Side-chain swaps in a minibinder against Vibrio single-stranded DNA-binding protein

Let's begin with a phenylalanine. It sat on a helix of our target, the single-stranded DNA-binding protein from Vibrio, with a tyrosine one turn away and charged side chains around it. Neighboring strands and loops made up the rest of the site.

Here is the target: MRGINKIILVGYTGEAPSVHTFDDGSQSVEFSLATKDSWRNKTTGEQETITDWHRIKVKGKLAEFAGKYIQKGAPLYVEGKMKYRSFGEEGQRKTIAEVIVQGFDGKIELLPSGQSTPSPIESDNPLDFDDE

And here is the starting minibinder, 91 residues long: QSKFFDILARRAEEFGKDIRGEMSEYEINRFALNLLSELSRAFGLLEEEGDVSDREAKRAYRRVMYAQGRKYLSPENFERFKRVVEEALAQ

Here is the predicted structure of the unmutated complex.
Amino acid sequence: MRGINKIILVGYTGEAPSVHTFDDGSQSVEFSLATKDSWRNKTTGEQETITDWHRIKVKGKLAEFAGKYIQKGAPLYVEGKMKYRSFGEEGQRKTIAEVIVQGFDGKIELLPSGQSTPSPIESDNPLDFDDE
Amino acid sequence: QSKFFDILARRAEEFGKDIRGEMSEYEINRFALNLLSELSRAFGLLEEEGDVSDREAKRAYRRVMYAQGRKYLSPENFERFKRVVEEALAQ
């Protein structure tokens, strides 16, 4: 049976995208996307917030455009597929999750920016591409 | 009778529906990026099947993006938009 693999995210970019160029001249673009979830604590009445960071990789013709025009703190709508990548030495291998945006199944929309500027993400971005 | 161009034009029309007379640089980049994202979905499918060469795809991108920009943007905003499109397609 063929399953469904679809990720939909709305959030704000962290830092400006990183561009990677392959030997055949093709490009991919990587950036982090923060999503916030907020609720009121029923015991204290205080607002509580959790921020999750998602690794986004854009491929194909769209990658170059995304790399030039998506700025830090930009509000985005993203559709893609969840993919997992493993690396490292046997016995110490790490797996990271990435949202892959390409082809028919991928979509990026830069959302409108109103007077209340989309809240910039606080300085901390926990994603680390050079992880050990 | 290019069904390919008709699909692209329809998608671009949906994104250009509400264009103001004066646009910020952000709004121009947003219009261009969102339009290219829709075209990329259509072109990506055809390119994966080998139905369209890279040169042909770029020509179609430019043709559709210029048509939509001309249709929905003021002359001043259209010139700014064209620069964004040419920078994106230079590669």
């Amino acid at each position: 049976m063929r399953g469904i693999n679809k990720i939909i995210l709305v959030g704000y970019t962290g830092e400006a995208p990183s561009v990677h160029t392959f030997d055949d001249g093709s490009q991919s673009v990587e950036f982090s996307l923060a999503t916030k979830d907020s609720w009121r604590n029923k015991t204290t009445g205080e607002q509580e917030t959790i921020t999750d960071w998602h690794r986004i990789k854009v491929k194909g013709k769209l990658a170059e455009f995304a790399g030039k025009y998506i700025q830090k703190g930009a509000p985005l709508y993203v559709e893609g597929k969840m993919k997992y990548r493993s690396f490292g030495e046997e016995g110490q291998r790490k797996t990271i999750a990435e949202v892959i945006v390409q082809g028919f199944d991928g979509k990026i929309e830069l959302l409108p920016s109103g007077q209340s500027t989309p809240s910039p993400i606080e300085s901390d971005n926990p994603l680390d591409f050079d992880d050990e | 009778q290019s069904k390919f161009f008709d699909i692209l034009a329809r998608r671009a029309e949906e994104f250009g529906k509400d264009i103001r007379g004066e646009m910020s640089e952000y709004e121009i980049n947003r219009f261009a990026l969102n339009l290219l994202s829709e075209l990329s979905r259509a072109f990506g499918l055809l390119e994966e099947e080998g139905d369209v060469s890279d040169r042909e795809a770029k020509r179609a991108y430019r043709r559709v993006m210029y048509a939509q920009g001309r249709k929905y943007l003021s002359p001043e905003n259209f010139e700014r938009f064209k620069r964004v499109v040419e920078e994106a397609l230079a590669q």

Every structure and every effect on binding that I'll describe was computed, and none was tested by experiment. The starting design had no reliable placement on the target. Each variant was made from the best design so far and compared with it.

The first swap was V84→F, in the binder's fourth helix, where the valine had no contacts we could assign. Predicted binding was unchanged. The binder still had no settled position, and the swap was left behind.

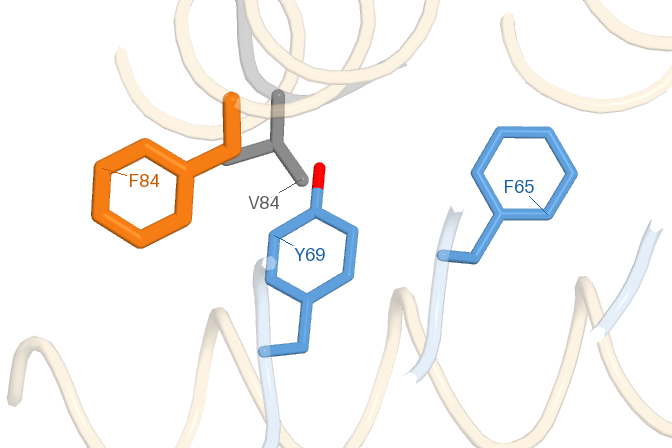
The binder's V84→F is shown with target F65 and Y69, with the old side chain gray, the new one orange and target residues blue. The close-ups each come from a single predicted structure, whose polar contacts are dashed; some don't hold up in repeat predictions, and the text doesn't count them.

Next came R30→Y, in the binder's second helix, replacing an arginine whose partners were likewise unknown. This was predicted to impair binding. The placement stayed uncertain, so contacts could not explain the loss, and the arginine stayed.

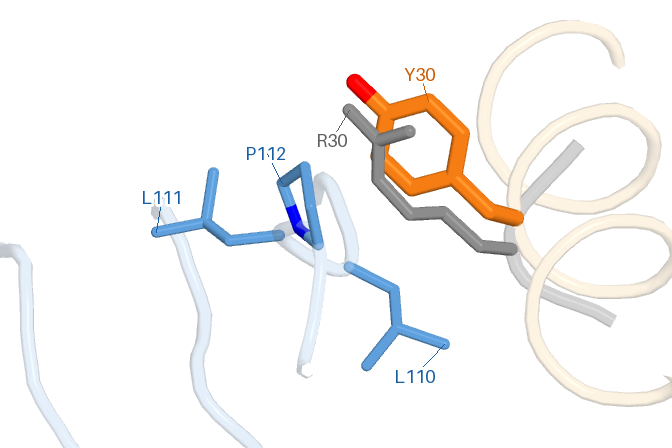
The binder's R30→Y is shown with target L110, L111 and P112.

L36→F + E47→M changed two residues of the second helix, neither with a known partner. The pair was predicted to be harmless, but brought no gain. No dependable arrangement emerged, and the starting design remained our reference.

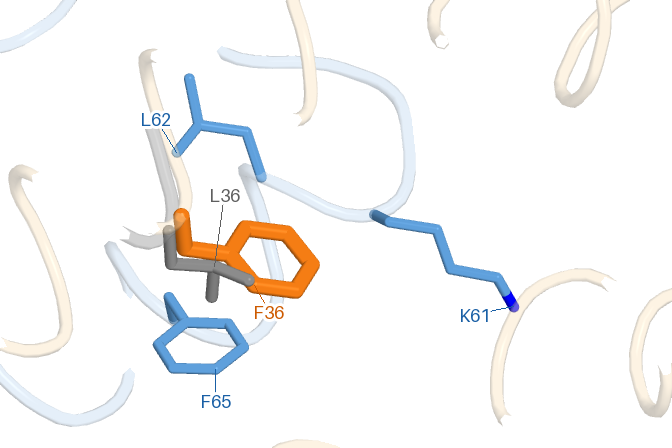
The binder's L36→F appears with target K61, L62 and F65.

R41→M took a positive charge off the same helix, again at a position without assignable contacts. Predicted binding stayed about the same. The binder remained unsettled, and the methionine was not kept.

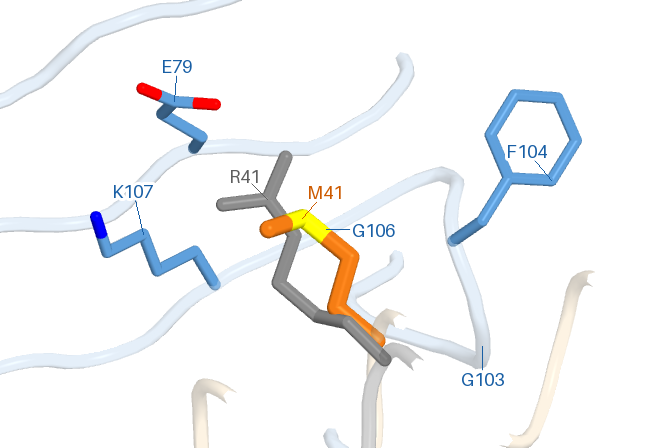
The binder's R41→M appears with target E79, G103, F104, G106 and K107.

Then came L36→F alone, replacing a leucine with no established contacts. It was predicted to improve binding. The binder now took a defined position, with its new ring against target K61, L62 and F65, the phenylalanine I began with. A broad aromatic face probably suited that patch better than leucine did, and the earlier pairing suggested that E47→M had offset the benefit. This became the best design so far.

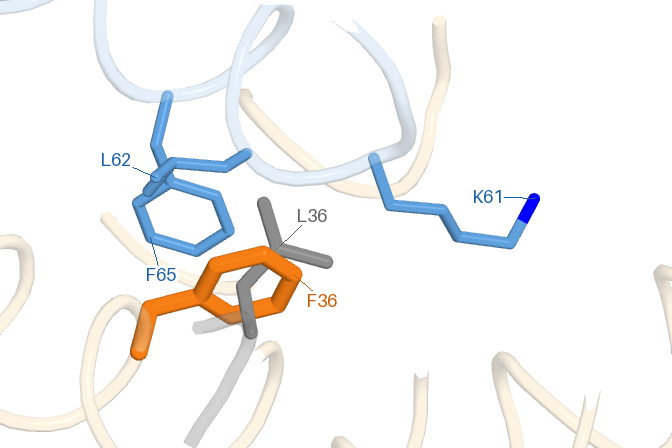
The binder's L36→F is drawn beside target K61, L62 and F65.

On that background came G21→K + Y61→F. The binder's G21, in the first helix, had no regular partner, while its Y61, in the third, rested against target K61. The pair was predicted to boost binding greatly. Neither new residue held a steady contact, but the binder shifted: its F5 replaced F36 against target K61, its A32 and L33 met target Y69, and L33 left target F65 and L110. The benefit probably came through this reseating, though neither swap could be credited alone. Both were carried forward.

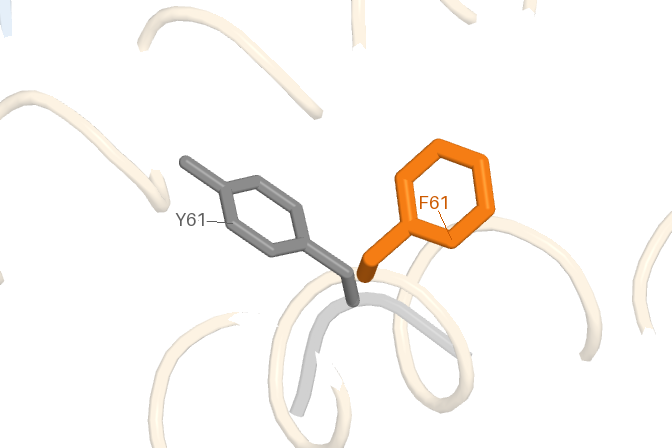
The binder's Y61→F is shown with the old binder overlaid on the new pose and no target residue close enough to draw.

A42→L + E49→M put hydrophobic side chains at two second-helix positions that had no lasting contact with the target. Predicted binding was sharply reduced, and the binder lost its defined placement. Crowding at position 42 or loss of charge at 49 may have disturbed the binder itself. Both swaps were dropped.

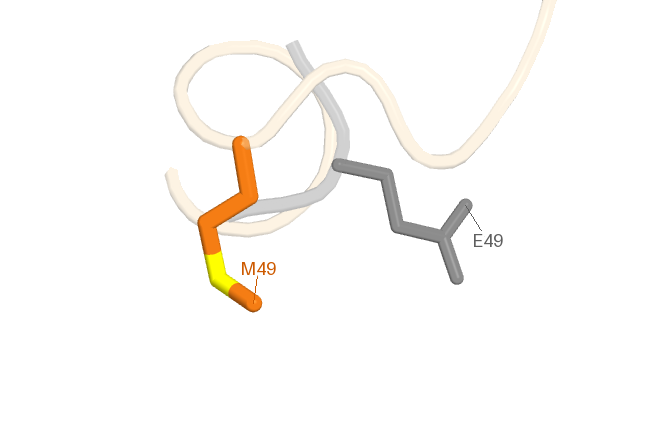
The binder's E49→M is overlaid on the earlier design's pose, with no target residue near enough to draw.

Now consider Y26→H. The binder's tyrosine lay against target L110 and S113 and hydrogen-bonded to the backbone of L111. The swap was predicted to be harmless. Histidine kept those interactions, reached target P75 and bonded to the backbone of S113, while binder R41 gained backbone bonds to target F104 and G106. One polar ring apparently could stand in for another, but the added contacts brought no advantage, and tyrosine stayed.

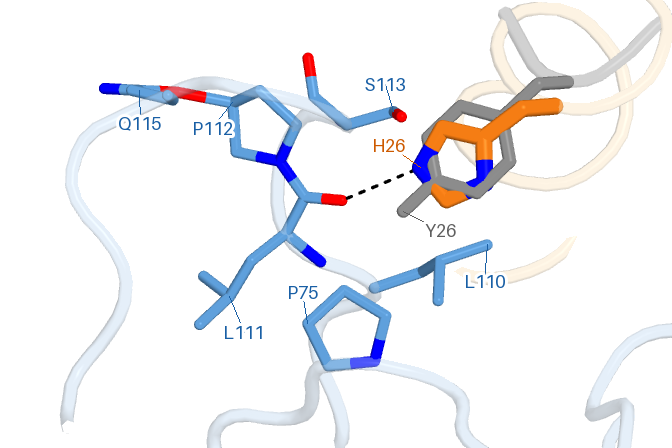
The binder's Y26→H is shown with target P75, L110, L111, P112, S113 and Q115.

E76→S replaced a glutamate in the binder's fourth helix that had no consistent target partner. It was predicted to be very harmful. The serine had no such partner either, yet the binder slid back toward its earlier seating, with its F5 leaving target K61 and its A32 and L33 leaving target Y69. Local contacts did not explain this; perhaps the glutamate helped organize the helical bundle. It was retained.

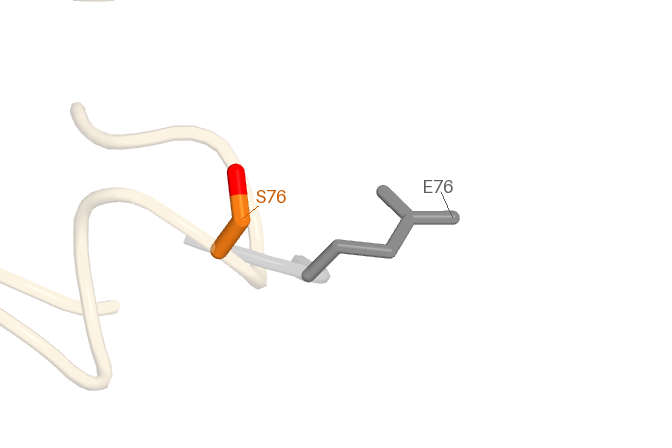
The binder's E76→S is shown with the old binder overlaid on the new pose and no target residue nearby.

Next door in the binder, P75→E replaced a proline that also made no steady contact. Predicted binding was greatly reduced, and the complex no longer had a reliable arrangement. Proline's rigidity may have helped set the start of the fourth helix. The swap was discarded.

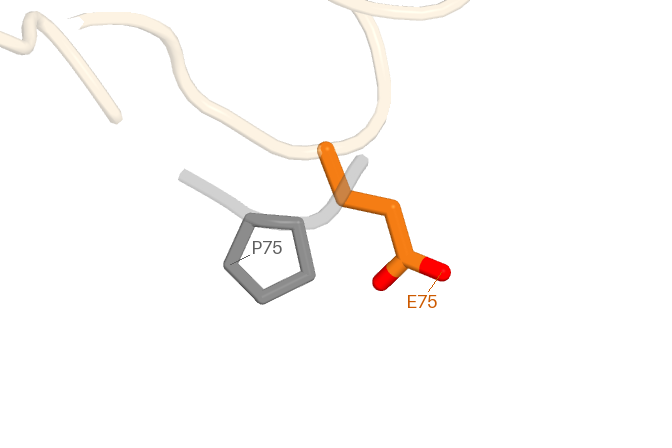
The binder's P75→E is overlaid on the earlier design's pose, with no target residue in drawing range.

Y26→E + S40→H changed the binder's tyrosine beside target L110, L111 and S113, along with a serine that only grazed target L62 and G103. The pair was predicted to diminish binding. Glutamate hydrogen-bonded to target S113 but lost the ring's packing. Histidine pressed against target L62 and G103 and bonded to the latter's backbone, while binder S37 and R41 lost their packing on target L62 and G106, respectively. Either the missing ring or the added bulk could have been responsible, and neither swap was kept.

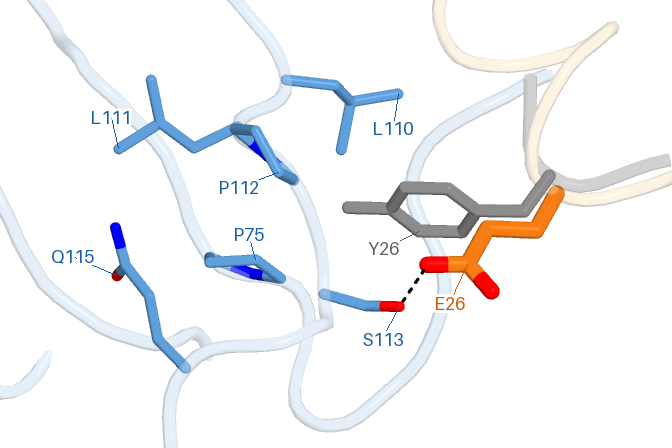
The binder's Y26→E appears with target P75, L110, L111, P112, S113 and Q115.

N29→Y + R30→W put large rings side by side. Binder N29 had touched target Y69, and binder R30 had run along target L110, L111 and P112, bonding to the backbone of L110. This variant was predicted to impair binding severely. It had no trustworthy placement and was set aside. Losing the arginine's flexible reach was a plausible cause, in keeping with R30→Y, though the new tyrosine may also have contributed.

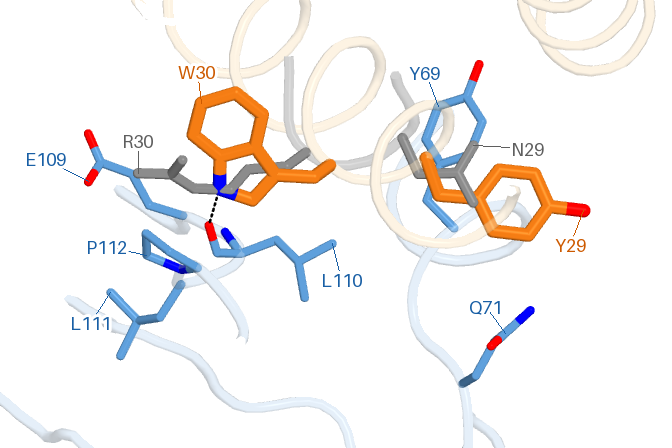
The binder's N29→Y + R30→W is shown with target Y69, Q71, E109, L110, L111 and P112.

S40→K lengthened the small binder residue that brushed target L62 and G103. It was predicted to diminish binding greatly. Lysine lay against target L62 and bonded to the backbones of G103 and G106, but the binder moved. Its S37 and R41 again lost packing, and its E38 approached the similarly charged target E109. I would infer that there was too little room for a long side chain, whatever bonds it offered. Serine stayed.

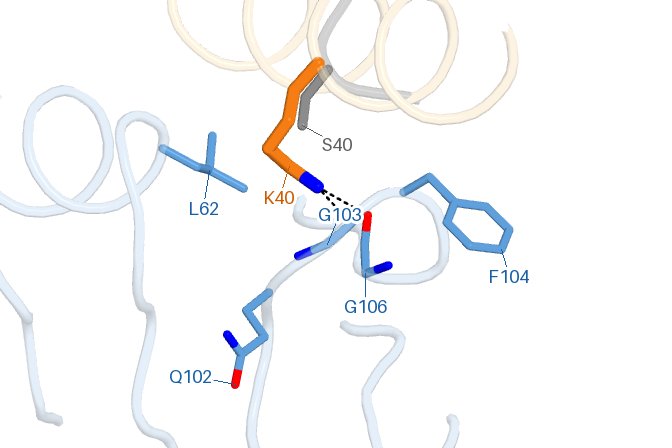
The binder's S40→K appears with target L62, Q102, G103, F104 and G106, with the old binder overlaid on the new pose.

In D6→E + L33→F, the binder's aspartate had no regular partner, while its leucine sat against target Y69, I70 and I108. Predicted binding was essentially unchanged. The glutamate made no steady contact, and the phenylalanine kept the leucine's partners while adding target L62, F65, A66 and L110. However, the binder shifted, its F5 leaving target K61 and its Y26 leaving target L110. Gains and losses may have canceled, and the pair was not adopted.

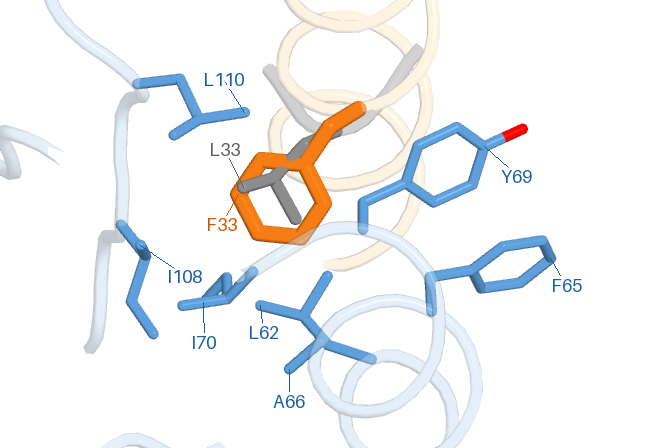
The binder's L33→F is drawn among target L62, F65, A66, Y69, I70, I108 and L110.

Y26→K + F36→Y altered two binder rings, the first lying by target L110, L111 and S113, the second on target F65. The combination was predicted to be harmful. Lysine held no lasting contact, whereas the new tyrosine still met F65. That pointed toward position 26, although a cost from the added hydroxyl could not be excluded. The best design so far stood.

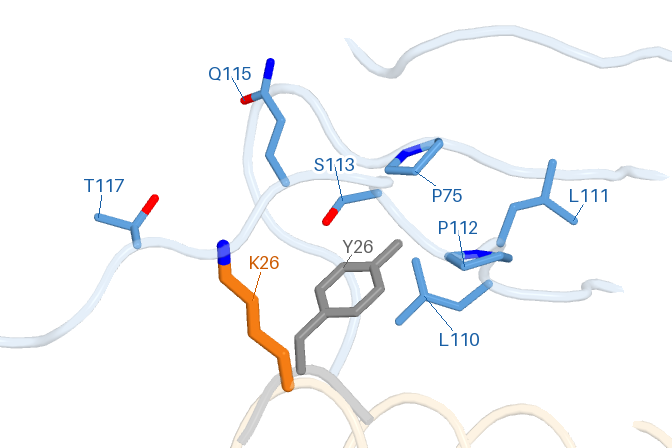
The binder's Y26→K is shown with target P75, L110 through S113, Q115 and T117.

D6→W + F36→E replaced the binder's unengaged aspartate and its ring on target F65. Predicted binding was strongly reduced, and no clear placement survived. A carboxylate was probably a poor match for that aromatic surface, especially near target E64, but the tryptophan's share was unknown. Both swaps were dropped.

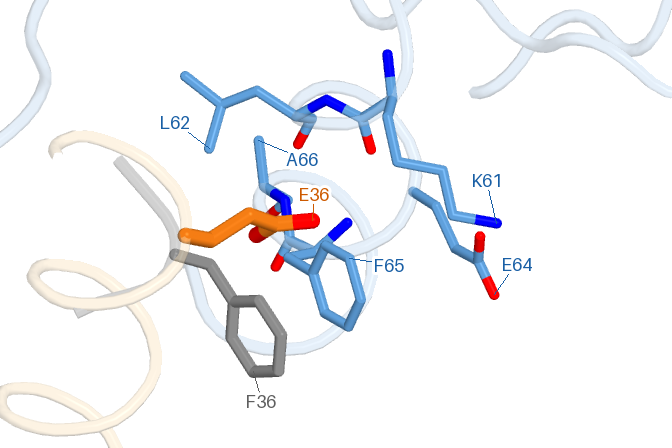
The binder's F36→E is overlaid on the earlier design's pose beside target K61, L62, E64, F65 and A66.

F36→M + E48→H changed that same ring on target F65, plus a binder glutamate close to the negative charge of target D105. The pair was predicted to impair binding greatly. Histidine made no steady contact, and methionine touched target K61, L62 and F65. The binder shifted, gaining a salt bridge from its D54 to target K61, but its F5 left that lysine and its A32 and L33 left target Y69. A flexible chain may not have held the seating as the ring did, though the swaps were not separated. Neither was kept.

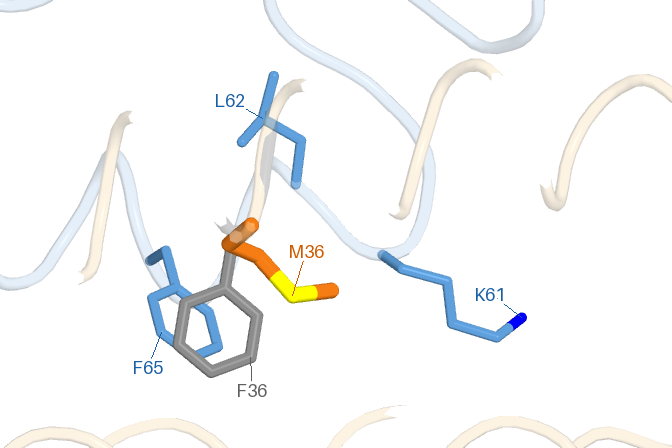
The binder's F36→M appears with target K61, L62 and F65.

G16→L + S74→N changed a glycine in the binder's first helix and a serine in a loop, neither in steady contact with the target. The pair was predicted to improve binding greatly. Leucine only brushed target Y69, and asparagine had no regular partner. Elsewhere, binder S2 hydrogen-bonded to target K61, binder A9 met target F65, and binder R41 lost its unfavorable proximity to target K107. In exchange, binder N29 and L33 left target Y69, and binder E13 neared the like charge of target E64. Replacing glycine may have steadied the first helix against the target, but neither swap was tested alone. Both were kept.

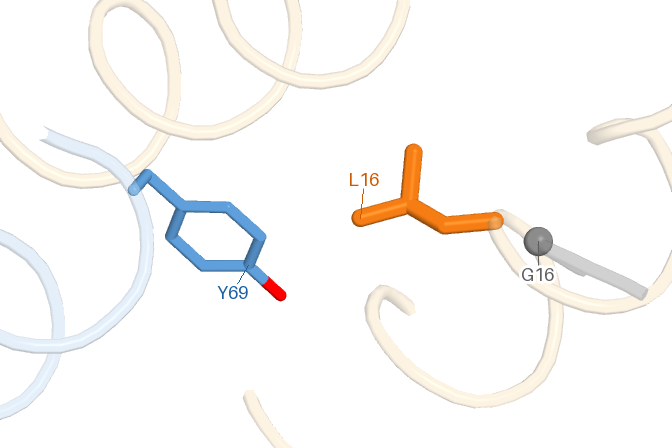
The binder's G16→L is shown with target Y69, with the old binder overlaid on the new pose.

That variant was the best overall. It carried G16→L + G21→K + L36→F + Y61→F + S74→N, with a confidently modeled interface and predicted binding greatly improved over the start.

Here is its sequence: QSKFFDILARRAEEFLKDIRKEMSEYEINRFALNLFSELSRAFGLLEEEGDVSDREAKRAFRRVMYAQGRKYLNPENFERFKRVVEEALAQ

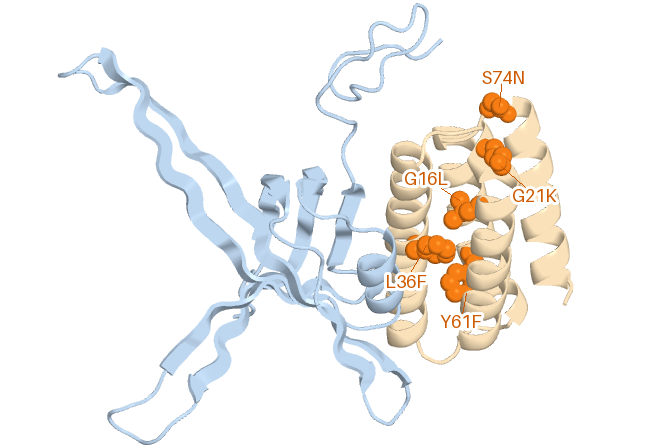
The whole final complex is shown with the target pale blue, the binder pale orange and side chains that differ from the start as orange spheres.

So what did this target want? The predictions favored a hydrophobic center on the binder's second helix. Phenylalanine suited position 36, against target F65 and Y69, with A32 also on Y69. Position 33 took leucine against target I70, I108 and L110, and tolerated phenylalanine in a paired swap. Alongside, the binder's first helix placed F5 and A9 on target F65, while its D6, R10 and E13 formed salt bridges with target K61, E64 and K68, respectively.

Around that center, the predictions favored side chains that could both pack and hydrogen-bond to the target's backbone. That meant tyrosine or histidine at binder position 26, facing target L111, arginine at 30, facing target L110, and a small serine at 40, facing target L62. Binder N34, S37 and R41 continued this pattern along the target's stretch from F104 to L110.

The predictions argued against large rings at binder position 30 and bulk at 40. With less certainty, because the swaps came in pairs, they also disfavored charge at 26 and replacing F36. Away from the interface, they favored keeping the binder's P75 and E76, and carrying K21 with F61 and L16 with N74. Extra contacts at one position were no guarantee of better predicted binding when other parts of the binder lost their hold.